The target is a Streptococcus addiction module toxin of the RelE/StbE family. Its binding site spans helices, loops and a strand, mixing aromatic and aliphatic side chains with charged ones.

Target sequence: MDYKKYQIIYAPDVLEKLKEIRDYISQNYSSTSGQHKMEQIISDIEKLEVFPEVGFDADEKYGSKISKYHSTRGYTLSKDYIVLYHIEEEENRVVIDYLLPTRSDYMKLFK

The binder is a 69-residue minibinder with two helices, starting from this sequence: SERERQIRSLRAQIRALHAKVSKKFRAVIRAADEDENNDEAETDDQVDVLYVQFKRELTTLERKLAALQ

Modelled complex:
Amino acid sequence: MDYKKYQIIYAPDVLEKLKEIRDYISQNYSSTSGQHKMEQIISDIEKLEVFPEVGFDADEKYGSKISKYHSTRGYTLSKDYIVLYHIEEEENRVVIDYLLPTRSDYMKLFK
Amino acid sequence: SERERQIRSLRAQIRALHAKVSKKFRAVIRAADEDENNDEAETDDQVDVLYVQFKRELTTLERKLAALQ
């Protein structure tokens, strides 16, 4: 392996959220638009396979430890969604912990 | 052998490409973090450009490497 590549692991809640986004857009616009948006989100997340450092320190930015078990990084997908994730260095994994709309009051979920 | 030297050279080029792009990512993130007036959309655009460039160059090198194996 010529560079470190991380396996992307999606938490079950994140997979469900992706389906919800696809289904919402499919119902309100078109099935093609719903599929395209889901694929766009996945494609943006895949950058973390090679460059997990592209994200910001979410604990520092939000002024609160989001998880007591690991540090949390954030990555803004275009203008619509934020991905919160952590890196398991020993396992070469990036675990996608949350997929949240940028305009939601998502910090109240971590109290 | 010449083939083995070419493989080692291509693998070294792939490592150098990853290191170069990783350094540019860190520079973009550091500059954004140090700027109180940072434009997140502009930072996202810079990251996307670097990633597209990385994928394009990587694809070229991987095709050359596959042709030797």
């Amino acid at each position: 392996m010529d560079y470190k590549k991380y396996q992307i692991i999606y938490a079950p809640d994140v997979l469900e959220k992706l389906k919800e986004i696809r289904d919402y857009i499919s119902q309100n616009y078109s099935s093609t638009s719903g599929q395209h948006k889901m694929e766009q989100i996945i494609s943006d997340i895949e950058k973390l396979e090679v460059f997990p450092e592209v994200g910001f320190d979410a604990d520092e930015k939000y002024g609160s430890k989001i998880s007591k078990y690991h540090s949390t990084r954030g990555y803004t997908l275009s203008k619509d969604y934020i991905v919160l994730y952590h890196i398991e260095e020993e396992e070469n994994r990036v675990v996608i912990d949350y997929l949240l709309p940028t305009r939601s009051d998502y910090m109240k979920l971590f109290k | 052998s010449e083939r083995e030297r070419q493989i080692r050279s291509l693998r070294a080029q792939i490592r150098a490409l990853h290191a170069k792009v990783s350094k540019k990512f860190r520079a973009v993130i550091r500059a954004a973090d140090e700027d109180e007036n940072n434009d997140e959309a502009e930072t996202d655009d810079q990251v996307d450009v670097l990633y597209v460039q990385f994928k394009r160059e990587l694809t070229t090198l991987e095709r050359k490497l596959a042709a030797l194996q």

All structures here are predicted, and each verdict on binding is computed from them, not measured. Each candidate makes one substitution in the template, the best design so far.

The first candidate is H18N, in helix 1. Binder His18 lies against target Tyr3 and Phe51 and hydrogen bonds to the backbone of Val50. Predicted affinity falls sharply. The model cannot place this candidate reliably, so its contacts are unknown, but asparagine probably lacks the ring needed to fit against the two aromatics.

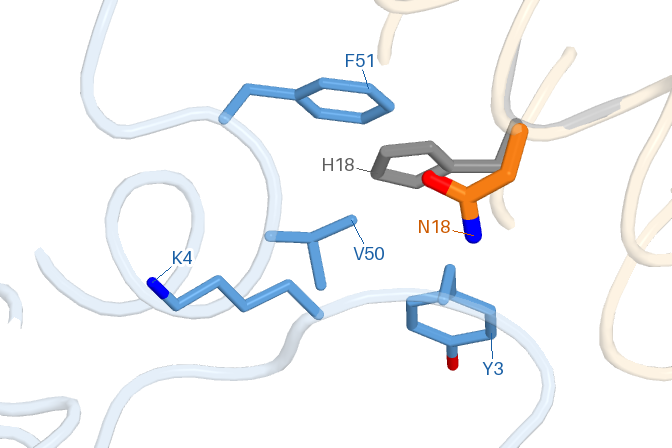
H18N overlaid on the template's pose near target Tyr3, Val50 and Phe51, with the old side chain gray, the new one orange and target residues blue. In every panel, a dashed line is a polar contact in that particular model; the description keeps to bonds found in a majority of the models.

In helix 2, F54V replaces a phenylalanine that touches target Val50 and Phe51. The candidate ranks far worse, with no dependable binding geometry. Valine is also hydrophobic, but likely too short to cover this patch.

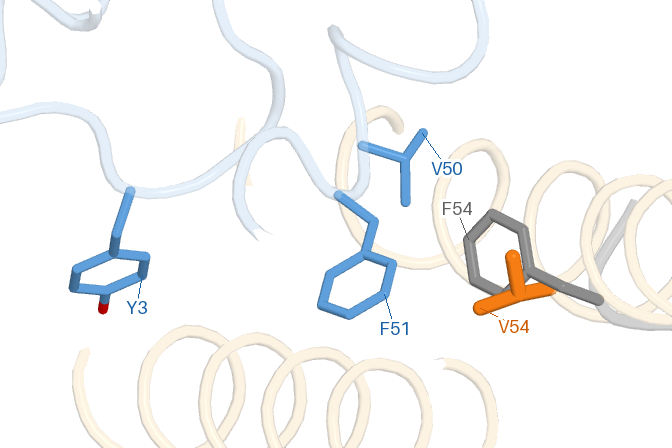
F54V beside target Tyr3, Val50 and Phe51.

One turn away, binder Tyr51 rests on target Lys47 and Phe51. Y51R gives a poorer predicted binder whose placement is uncertain. Arginine removes an aromatic face and brings positive charge toward a lysine, and either could be costly.

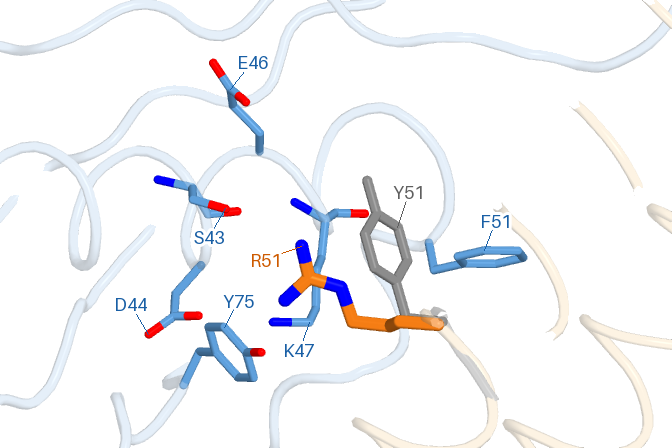
Y51R overlaid on the template's pose, near target Glu46, Lys47, Phe51 and Tyr75.

W is the code for tryptophan, the largest side chain, and H18W puts it where histidine meets target Tyr3, Val50 and Phe51. It comes out far behind in the prediction, and no convincing complex forms. The double ring may be too bulky for the space.

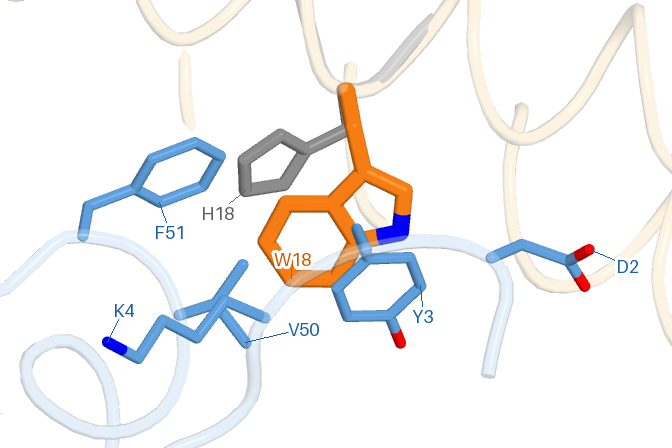
H18W overlaid on the template's pose, near target Tyr3, Val50 and Phe51.

H18F offers those same target residues a single ring, closer to histidine in size. This too is predicted to be strongly deleterious, leaving the binding mode unresolved. Together, the three substitutions suggest that the position needs histidine's particular combination of compact ring and polarity.

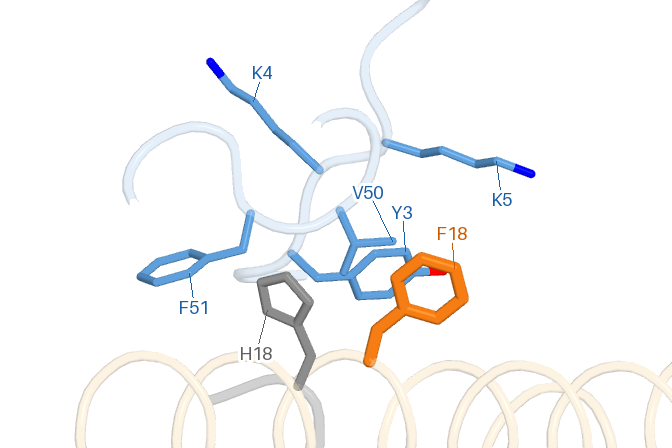
H18F with target Tyr3, Lys4, Val50 and Phe51.

Toward the end of helix 2, E62F replaces a glutamate that only grazes target Tyr3. Predicted affinity drops steeply, and the model finds no trustworthy arrangement. So slight an original contact does not explain the loss.

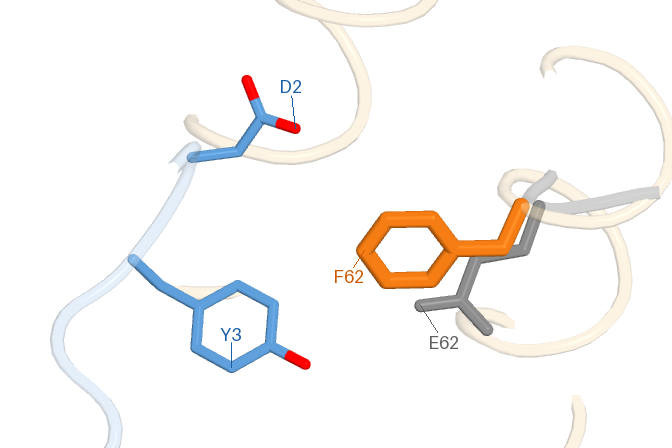
E62F overlaid on the template's pose, near target Asp2 and Tyr3.

F25M changes a helix 1 residue that leans on target Phe51. The candidate ranks better and becomes the template. Met25 touches both Phe51 and Val54, perhaps because a flexible chain follows this surface better than a rigid ring. Elsewhere, binder Arg26 gains a salt bridge to target Glu53 and Ile29 reaches target Tyr75, while the salt bridges from binder Arg15 and Glu40 disappear.

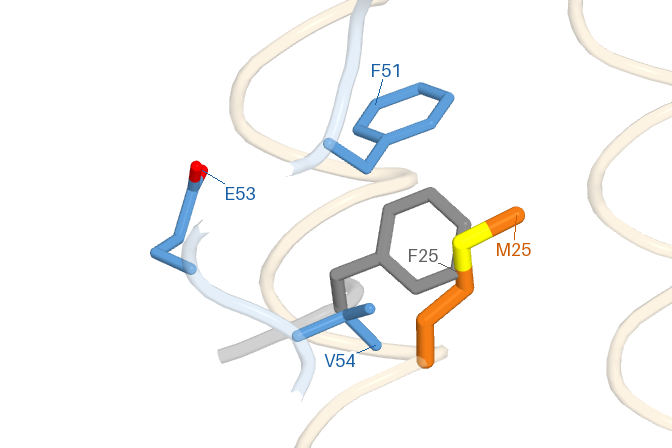
F25M with target Phe51, Glu53 and Val54.

In helix 2, L58S puts a small polar residue in place of a leucine touching target Tyr3. The substitution is predicted to be neutral and is not kept. Ser58 makes no consistent contact with the target, which suggests that the leucine contributes little.

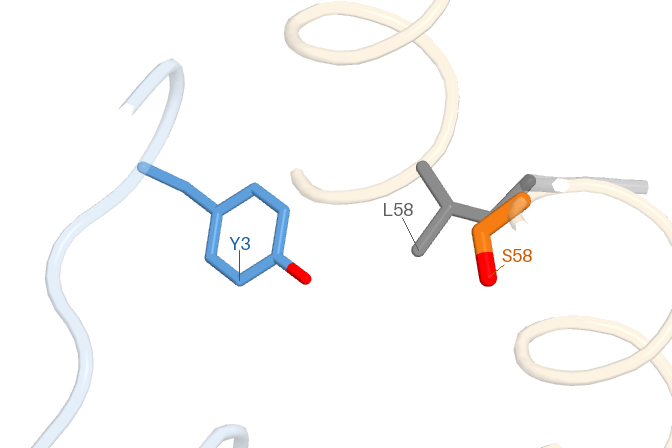
L58S beside target Tyr3.

Binder Ile29, in helix 1, now contacts target Val54 and Tyr75. With I29T, predicted affinity is about unchanged, and the template stays. Threonine retains Val54 but loses Tyr75, so that second contact appears dispensable.

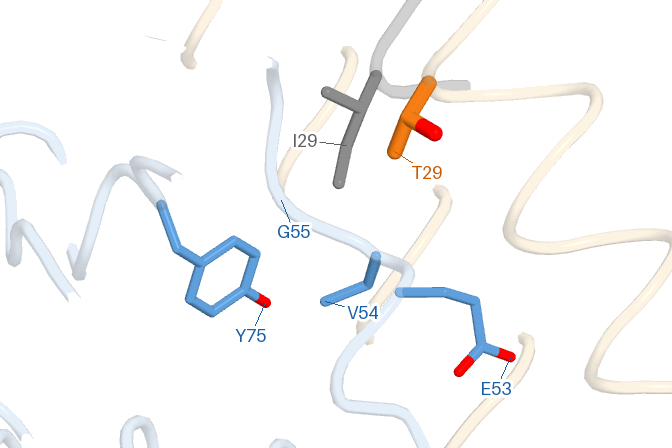
I29T with target Val54, Gly55 and Tyr75.

V21F enlarges a helix 1 side chain lying against target Phe51. It ranks about level with the template and is set aside. Phe21 still touches only Phe51, so the extra bulk seems to find no new partner.

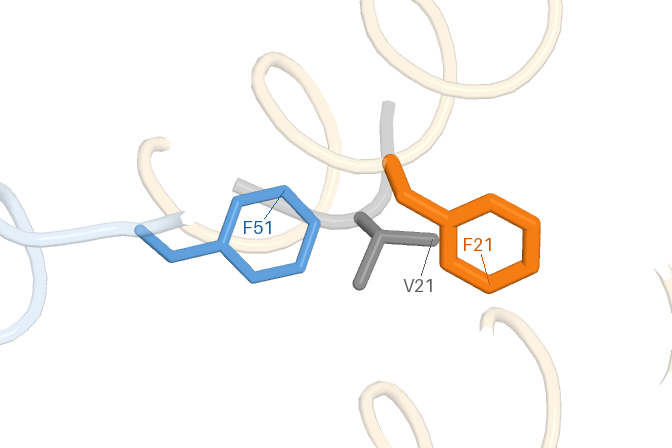
V21F beside target Phe51.

D44S alters binder Asp44 in helix 2, which hydrogen bonds to the backbone of target Ser78 and sits near the target's own Asp44. The candidate comes out ahead in the prediction and is carried forward. Ser44 nestles against target Tyr75 and hydrogen bonds to the backbone of Thr76. Relief of repulsion between two negative charges is a likely reason. Binder Glu40 also gains contacts with target Phe56 and Lys61, and binder Val47 with target Val54. The hydrogen bond from binder His18 is lost, implying that this bond alone does not account for histidine's importance.

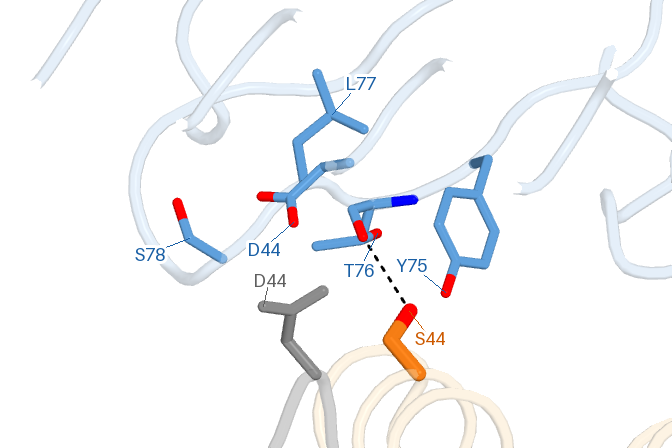
D44S with target Asp44, Tyr75, Thr76 and Ser78.

F54W expands the binder ring that now sits against target Tyr3, Val50 and Phe51. The result is a poorer predicted binder. Tryptophan touches the same residues, and binder His18 even regains its hydrogen bond, so the contacts do not explain the decline.

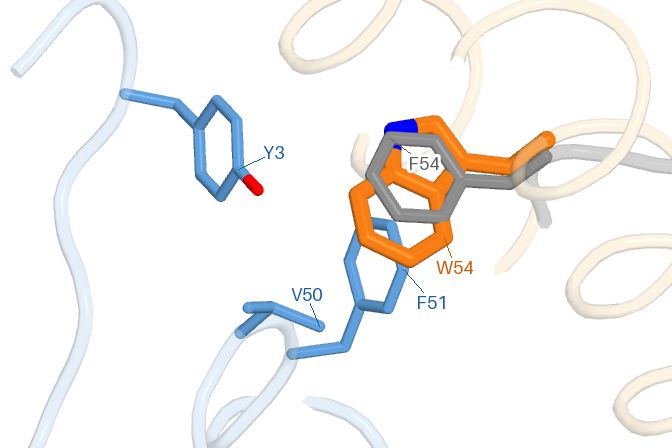
F54W with target Tyr3, Val50 and Phe51.

I29R places a long, charged side chain where isoleucine, in this template, touches only target Val54. Predicted affinity rises sharply, making this the new template. Arg29 stretches along target Val54, Gly55 and Phe56 and hydrogen bonds to the Val54 backbone, although binder Glu40 loses its salt bridge. Arginine probably benefits from combining reach with a hydrogen-bonding tip, a pairing that neither isoleucine nor threonine offers.

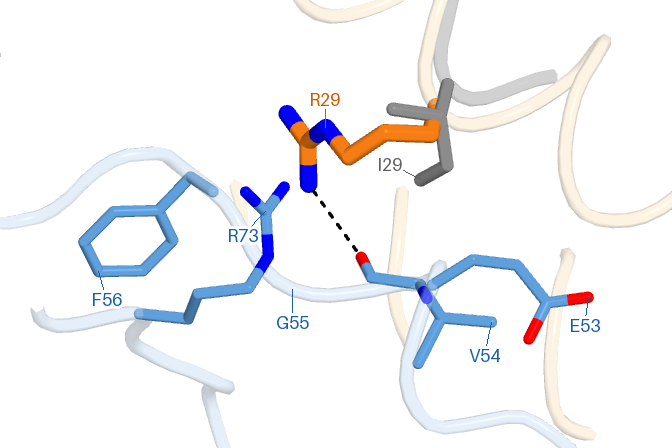
I29R with target Val54, Gly55 and Phe56.

In helix 2, D48Y replaces an aspartate that forms a salt bridge with target Lys47. The ranking hardly moves, and aspartate stays. Tyr48 lies against the same lysine, so packing may compensate for the lost charge pair.

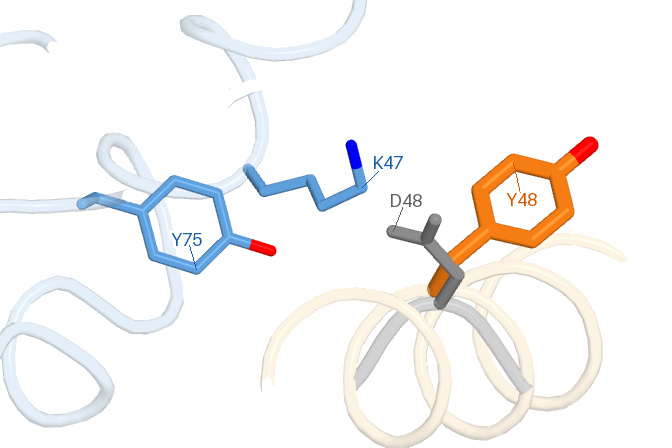
D48Y with target Lys47 and Tyr75.

F54W is now made in the template carrying Arg29, where binder Phe54 still meets target Tyr3, Val50 and Phe51. Here it is predicted to be neutral and is not adopted. Tryptophan keeps those partners, while binder Glu40 gains a salt bridge and Arg11 loses one. The cost of a substitution can apparently depend on the rest of the design.

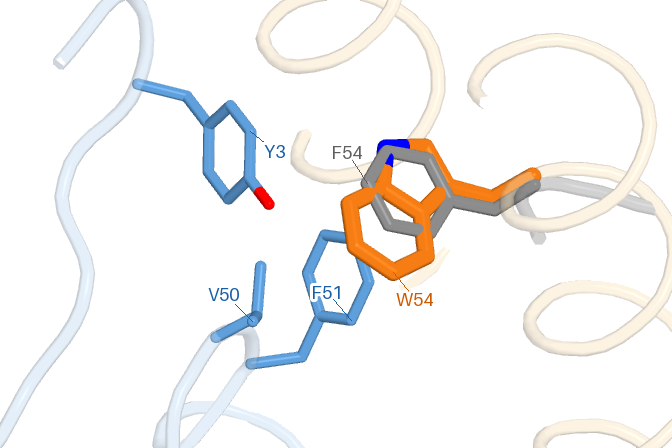
F54W among target Tyr3, Val50 and Phe51.

A41F adds a ring in helix 2, where alanine merely brushes target Thr76 and Ser78. Predicted affinity holds steady, and the template is unchanged. Phe41 contacts target Thr76, Ser78, Lys79 and Thr102, but these polar residues probably offer a hydrophobic ring little reward.

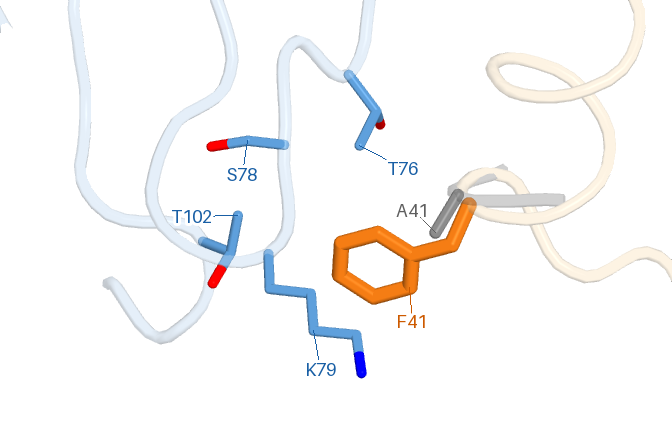
A41F with target Thr76, Ser78, Lys79 and Thr102.

The best design combines F25M, D44S and I29R. It is a far better predicted binder than the start, with a confidently modelled interface.

Final sequence: SERERQIRSLRAQIRALHAKVSKKMRAVRRAADEDENNDEAETSDQVDVLYVQFKRELTTLERKLAALQ

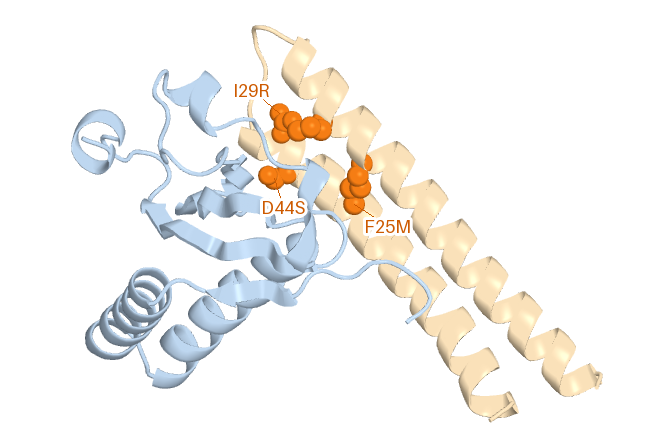
The final complex, with the target pale blue, the binder pale orange and the side chains from F25M, I29R and D44S as orange spheres.

The predictions favor a binder that closely covers the target's hydrophobic patch of Tyr3, Val50, Phe51 and Val54. On the binder, that means histidine at 18, tyrosine at 51, phenylalanine at 54 and a flexible methionine at 25. Beside this core, they favor side chains that hydrogen bond to the target backbone: a long arginine at 29 and a small, uncharged serine at 44. Binder positions 21, 41, 48 and 58 tolerate the substitutions tried, without predicted gain.

The predictions argue against replacing binder His18, shrinking Phe54, putting arginine at 51 or phenylalanine at 62, and leaving a negative charge next to target Asp44. Tryptophan at binder position 54 is at best neutral, and added bulk alone brings no predicted benefit.